Design review of a nanobody against a Streptomyces umbrinus winged helix-turn-helix domain-containing protein

Target sequence: MGQGRAAVLQALEDGGTTSEAARRAGVTSATVSEHVRILREAGLTASVRDRNTMLHVPTPLGLSLLTANRSGEVRRRGTESEEAVVC

Starting nanobody, numbered sequentially along the chain: QVQLQESGGGLVQAGGSLRLSCAASGGTSSILAMAWFRQAPGKAREFAAGIIIVVGHTDYEDSVKGRFTISRDNAKNTMYLQMNSLKPEDTAVYYCAAVNLSAGLHWGSESQYDYWGKGTQVTVSS

A model of the two together, with the target as the first chain:
């Protein structure tokens, strides 16, 4: 996973709007929208219509990826793929 | 296959309280969100409350906001709806619904929900 995309996923750990994630990740809202689309297509985030706003949240898989990257109970893998977090 | 089982429905006087439960079983690890829908006699089924499982975000239809509280127990794979200050207009069949991993969710879009319970009747007398 690219650094910008990983930062956006991390910014969404507790959920957030596009503008909230942009502020947290230090990027533009347009950049967040692009990364969120890719993350959603990869099954790592989902988007929920909350009245007049779109709330982005991690999926169970997305949360597992965030947890694995933080160290702790991460199961070690023999592969070197930076985007391959298989729980 | 995910299976949903509602319980806790019944008859209650106006102003009273009731707690509904929805137990989820089967392959539940991919559930994104769960919701309660309700259908009053002669009306379309409508969204009442929802919760995004991973983050605990909740949302409520305006007519129940402040009176109903949705919550979850992830260890038991069970969602709850605490209903306080009940009114006769809350009389309906209440359905538990769950959505798997999906591209997006609009709470009121029934076709987006992958799993449904059979419903439990709530009757609020005057």
């Amino acid at each position: 996973m690219g650094q910008g995309r990983a930062a956006v996923l991390q910014a969404l750990e507790d959920g957030g709007t596009t503008s909230e994630a942009a502020r947290r990740a230090g990027v533009t809202s347009a950049t967040v929208s692009e990364h969120v689309r890719i993350l959603r297509e990869a099954g790592l985030t989902a988007s929920v219509r909350d009245r007049n706003t779109m709330l982005h949240v991690p999926t169970p898989l997305g949360l597992s990826l965030l947890t694995a990257n933080r160290s702790g109970e991460v199961r070690r893998r023999g592969t070197e793929s930076e985007e391959a977090v298989v729980c | 296959q995910v299976q949903l089982q509602e319980s806790g429905g019944g008859l209650v006087q106006a102003g009273g309280s009731l707690r509904l439960s929805c137990a989820a079983s089967g392959g539940t690890s991919s559930i994104l969100a769960m919701a309660w829908f309700r259908q009053a006699p002669g009306k379309a089924r409508e969204f009442a409350a929802g919760i995004i499982i991973v983050v605990g975000h909740t949302d409520y239809e305006d007519s129940v906001k402040g009176r109903f509280t949705i919550s979850r127990d992830n260890a038991k794979n069970t969602m709850y709806l605490q209903m306080n200050s009940l009114k006769p207009e809350d009389t309906a069949v209440y359905y538990c619904a769950a959505v798997n991993l999906s591209a997006g969710l609009h709470w009121g879009s029934e076709s987006q929900y992958d799993y449904w319970g059979k419903g439990t009747q709530v009757t609020v007398s005057s």

All structures and binding effects here were computed and would need confirming by experiment.

The first design, G108H, was a predicted improvement over the starting nanobody. The CDR3 glycine had made no lasting contact, whereas histidine just reached target R51, and binder V54 picked up target P58. The added contact may have helped, though it was too light to be a full explanation. This design became the baseline.

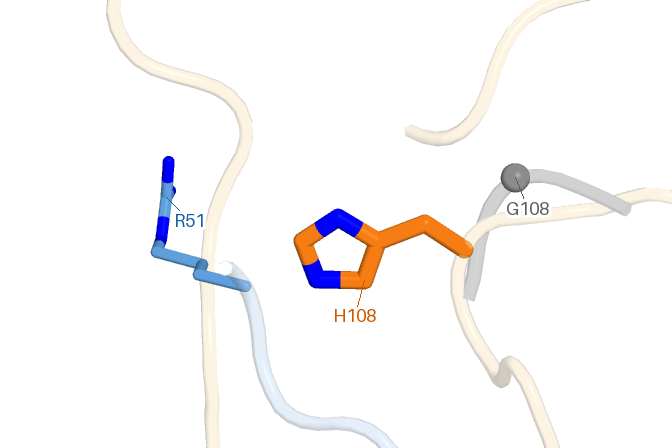
G108H beside target R51, with the old binder overlaid on the new pose, the old residue in gray, the new in orange and the target in blue. The close-ups each come from a single predicted structure, whose polar contacts are dashed; the text follows the consensus of the predictions, so the two can differ.

The predicted effect of G104E+H106D on affinity was beneficial. In CDR3, E104 formed a salt bridge with target R40, where glycine had only grazed target S47, and D106 lay against target R49 as histidine had. Binder A103 also gained contact with target R40 and a backbone hydrogen bond to target S47. Acids plausibly suited these arginines, although neither change was tested alone. Both were kept.

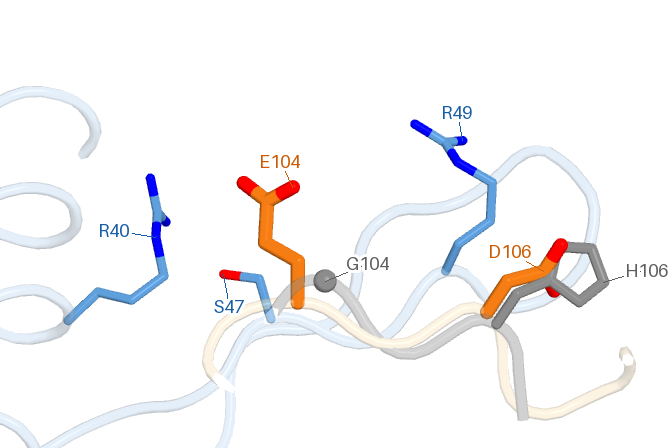
G104E+H106D with target R40, S47 and R49.

For V55D, predicted affinity fell far below the baseline. The CDR2 valine had rested against target D14, V57 and P58, and with aspartate the complex could not be modelled reliably. A negative charge was probably unwelcome against nonpolar side chains and so near the target's E13 and D14.

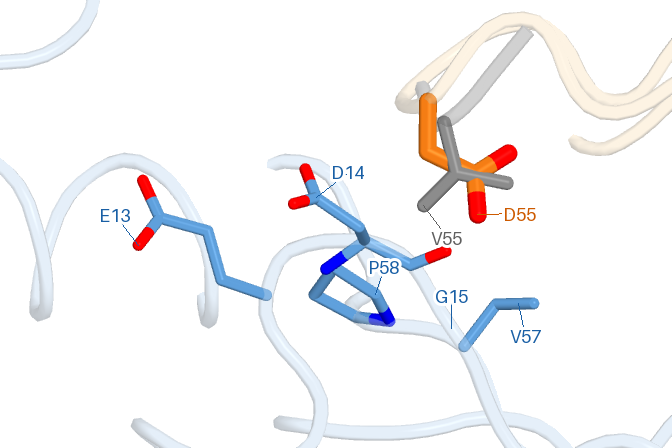
V55D with target E13, D14, G15, V57 and P58.

The binder bearing I52T+D106L underperformed the baseline in the predictions. I52 in CDR2 had covered target V48 and V57, but the smaller, polar threonine only brushed V48. L106 stayed against target R49, while binder E104 switched its salt bridge from target R40 to R49. Poorer cover of the valines was a likely cost, though the changes were not separated.

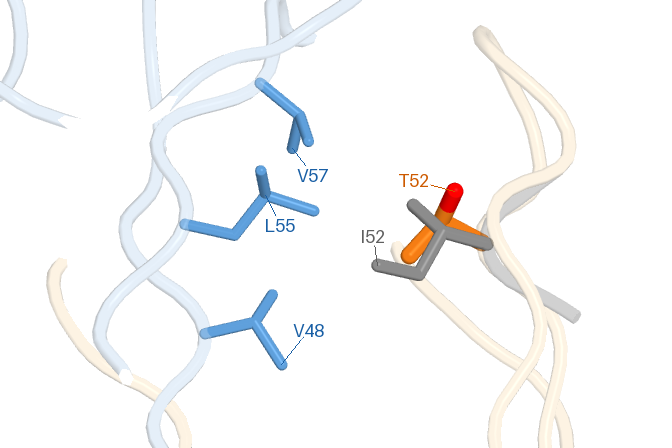
I52T with target V48, L55 and V57.

Modelled with the target, A103P+L105Y appeared to be a stronger binder and became the baseline. Both CDR3 positions kept their contacts: P103 met target R40 and bonded to the S47 backbone, while Y105 lay on target V48 and bonded to the S47 and R49 backbone. Binder L32 moved from target A46 to T59, which binder V54 also reached. Proline may have stiffened the loop along this target strand, or tyrosine may have covered it better.

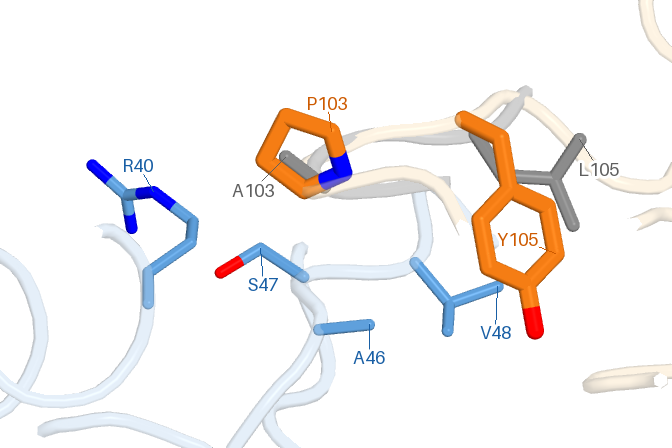
A103P+L105Y with target R40, A46, S47 and V48.

V54P+P103D brought a predicted decline from the baseline. In CDR2, P54 retained target P58, T59 and P60 but lost L63. D103 only skimmed target R40 and S47, giving up proline's backbone hydrogen bond, and binder W107 lost its own to target R49. Looser pairing with the strand or reduced nonpolar contact could have been responsible.

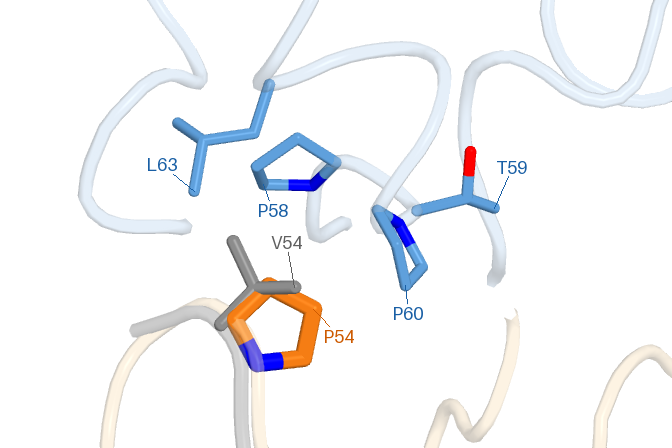
V54P with target P58, T59, P60 and L63.

The computed effect of I31L on affinity was detrimental. Either side chain at this CDR1 position made only glancing contact with target P60, so direct contacts did not explain the result. The effect may have been indirect, since binder L32 and V54 both left target T59.

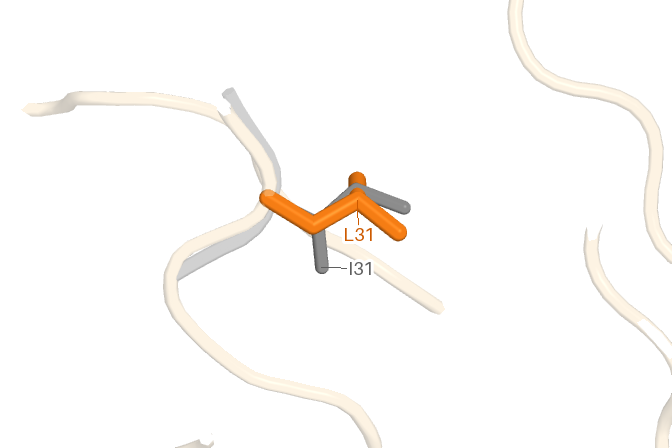
I31L, with no target residue close enough to draw.

With H108Y, predicted affinity fell relative to the baseline. Histidine had by then settled against target D50, and tyrosine added a hydrogen bond to it and contact with target R51. However, binder W107 lost its hydrogen bonds to target D50 and the R49 backbone, suggesting that the larger ring gained contacts at its neighbour's expense.

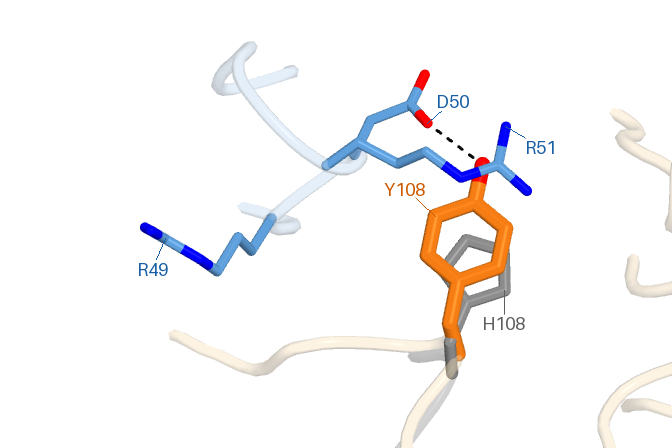
H108Y with target R49, D50 and R51.

The design carrying D59K+W107Y was predicted to bind less well than the baseline. D59 in CDR2 had formed a salt bridge with target R51 despite lying near the like-charged target D50, and lysine paired with D50 instead. Y107 preserved tryptophan's contacts except for the hydrogen bond to target D50. Either lost interaction could have mattered.

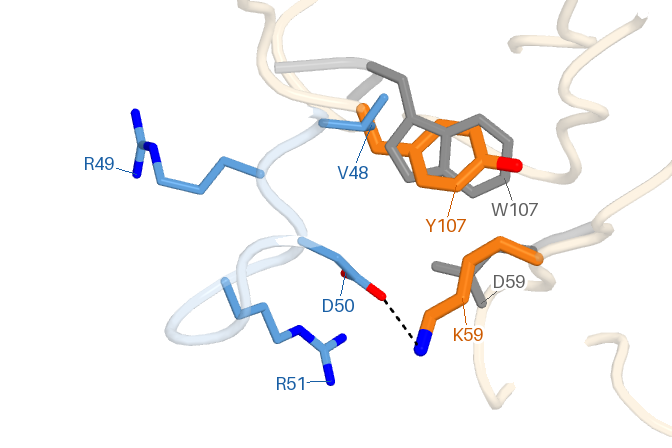
D59K+W107Y with target V48, R49, D50 and R51.

In the model, D106K looked a much weaker binder than the baseline. Aspartate had lain against target R49, whereas lysine hardly reached it, and binder W107 lost its hydrogen bond to target D50. Repulsion between lysine and arginine was the simplest inference.

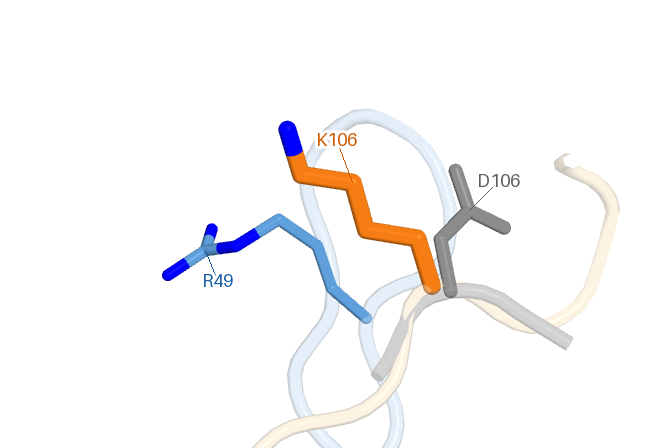
D106K with target R49.

L32F produced a large predicted decline. The CDR1 leucine had sat against target T59, while phenylalanine lay against target A46 and V57. Binder V54 also left target T59, and binder W107 lost its hydrogen bonds to target R49 and D50. The ring seemed too bulky to fit without disturbing the other loops.

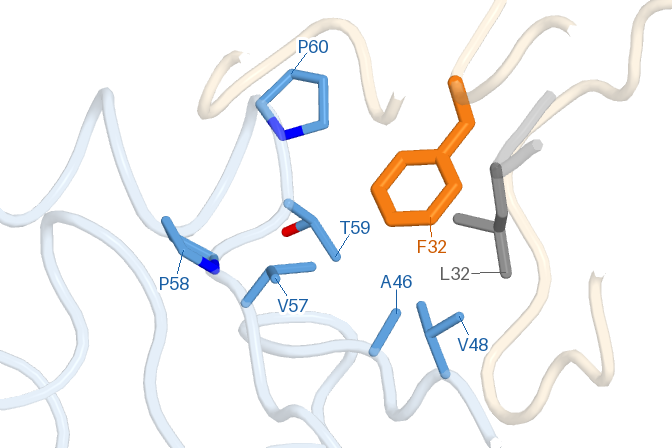
L32F with target A46, V48, V57, P58, T59 and P60.

The expected effect of L32F+I52F on affinity was strongly detrimental. F32 exchanged target T59 for A46, V48 and V57, and F52 added target L55 to isoleucine's V48 and V57, while binder V55 lost target V57. Crowding around the valines was plausible, but L32F had fared very poorly alone, so the part played by I52F remained unclear.

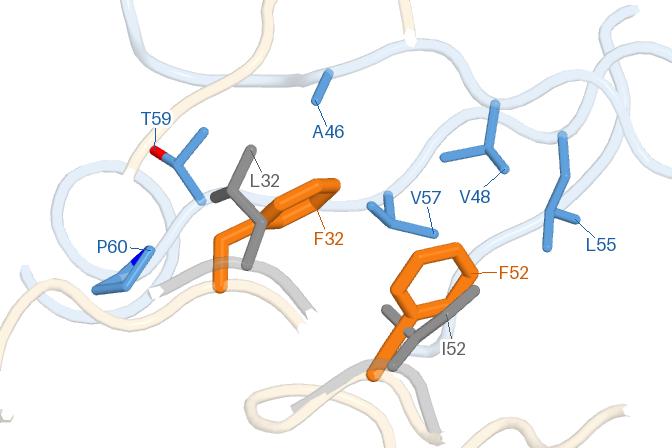
L32F+I52F with target A46, V48, L55, V57, T59 and P60.

For D59S, computed affinity dropped below the baseline. Serine replaced the like-charge clash with target D50 by a hydrogen bond, but gave up the salt bridge to target R51. Together with the earlier design containing D59K, this suggested that the bridge was worth the nearby repulsion.

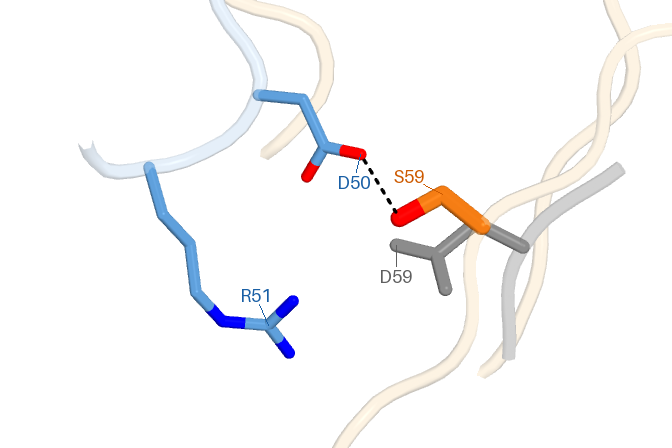
D59S with target D50 and R51.

The binder bearing S29A performed about like the baseline in the predictions and was not carried forward. Serine and alanine in this part of CDR1 both merely brushed target P60, so the hydroxyl apparently contributed little.

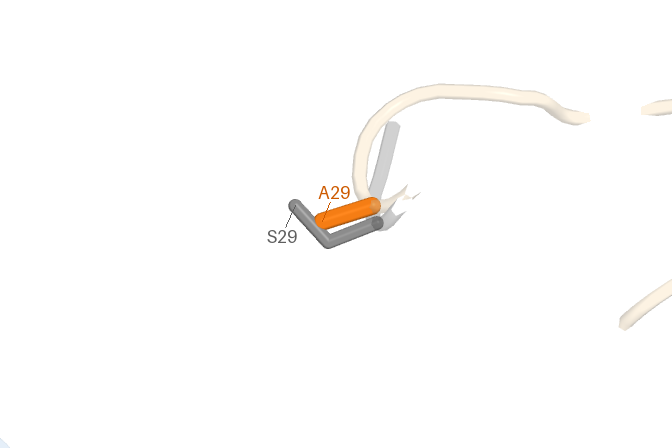
S29A, with no target residue close enough to draw.

Modelled in the complex, S102K seemed to bind more strongly and became the baseline. Lysine, like the CDR3 serine before it, made only marginal contact with target A46, so the contacts offered no explanation.

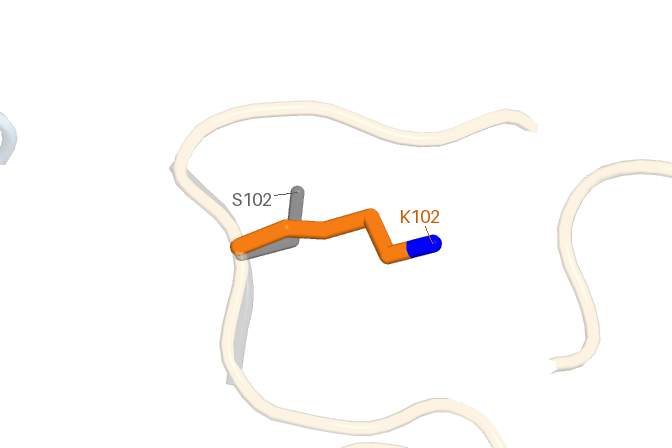
S102K, with no target residue close enough to draw.

L101F+D106P gave a steep predicted decline from the baseline. In CDR3, F101 added target G43 and A46 to leucine's contact with T59, but P106 drew back from target R49. Binder W107 lost its backbone bond to target R49, and binder V54 lost target T59 and P60. Proline may have distorted the strand pairing, or phenylalanine may have displaced the binder.

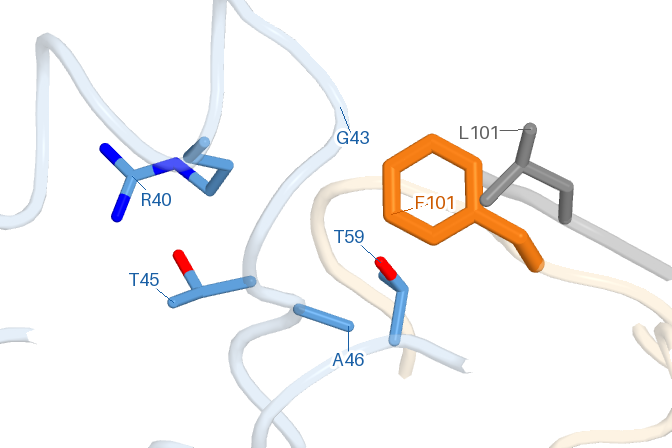
L101F with target R40, G43, T45, A46 and T59.

The modelled effect of T58I+D106V+W107L on affinity was beneficial, and all three were kept. Neither residue at CDR2 position 58 had lasting target contact, and V106 touched target R49 more lightly than aspartate had. L107 gave up target V48 and the hydrogen bond to D50, yet still lay against D50 and bonded to the R49 backbone. Binder D62 formed a salt bridge with target R51, and binder E104 lay more closely against target R40. No single change could be credited, but neither D106 nor W107 appeared essential.

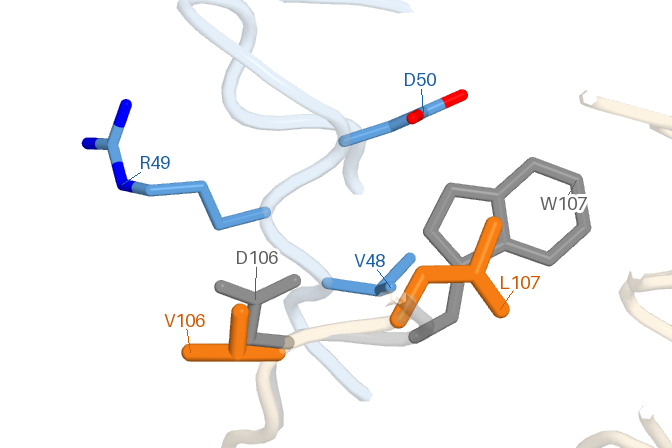
D106V+W107L with target V48, R49 and D50.

For I52K+H57R+P103Q, predicted affinity fell far below the baseline, and no dependable model of the complex emerged. I52 had covered target V48 and V57, H57 in CDR2 had hydrogen-bonded to target D50 and rested on L55, and P103 had met target R40 and S47. Placing lysine against the valines was a likely penalty, though any of the changes could have contributed.

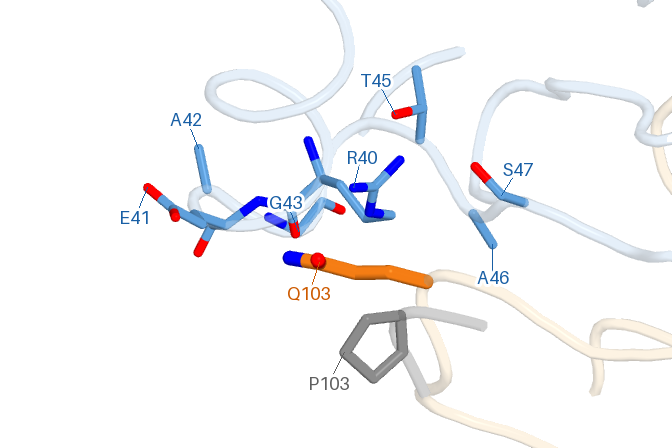
P103Q, overlaid on the earlier design's pose, with target R40, E41, A42, G43, T45, A46 and S47.

The best design overall carried T58I+S102K+A103P+G104E+L105Y+H106V+W107L+G108H relative to the start. It was predicted to bind far better than the starting nanobody, with a confidently modelled interface.

Final sequence: QVQLQESGGGLVQAGGSLRLSCAASGGTSSILAMAWFRQAPGKAREFAAGIIIVVGHIDYEDSVKGRFTISRDNAKNTMYLQMNSLKPEDTAVYYCAAVNLKPEYVLHSESQYDYWGKGTQVTVSS

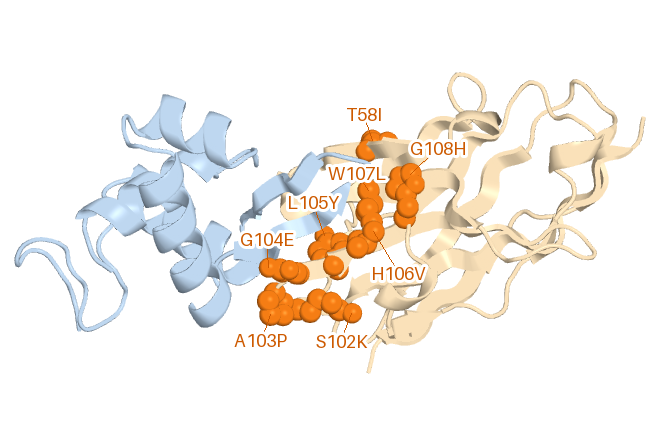
The whole final complex, with the target in pale blue, the binder in pale orange and side chains that differ from the start as orange spheres.

The predictions favored a CDR3 paired with the target strand at S47 to R49, through the backbone of binder P103, Y105 and L107. Around this pairing, they favored acids facing the target's arginines, with binder E104 at R40 and binder D59 and D62 at R51. Binder histidines at 57 and 108 supplied hydrogen bonds to target D50. The target surface formed by V48, V57, P58, T59, P60 and L63 was best served by medium-sized aliphatic side chains, namely binder L32, I52, V54, V55 and L101. The predictions also preferred isoleucine at binder position 31 and lysine at 102, for reasons the contacts left open.

The single changes to avoid were an acid at binder position 55, lysine at 106, phenylalanine at 32, tyrosine at 108 and removal of the acid at 59. Polar or charged residues at binder position 52, aspartate or glutamine at 103 and proline at 106 were also suspect, but appeared only alongside other changes. Extra contacts from a larger aromatic ring were a poor guide to predicted affinity, particularly when the backbone pairing with target R49 was lost.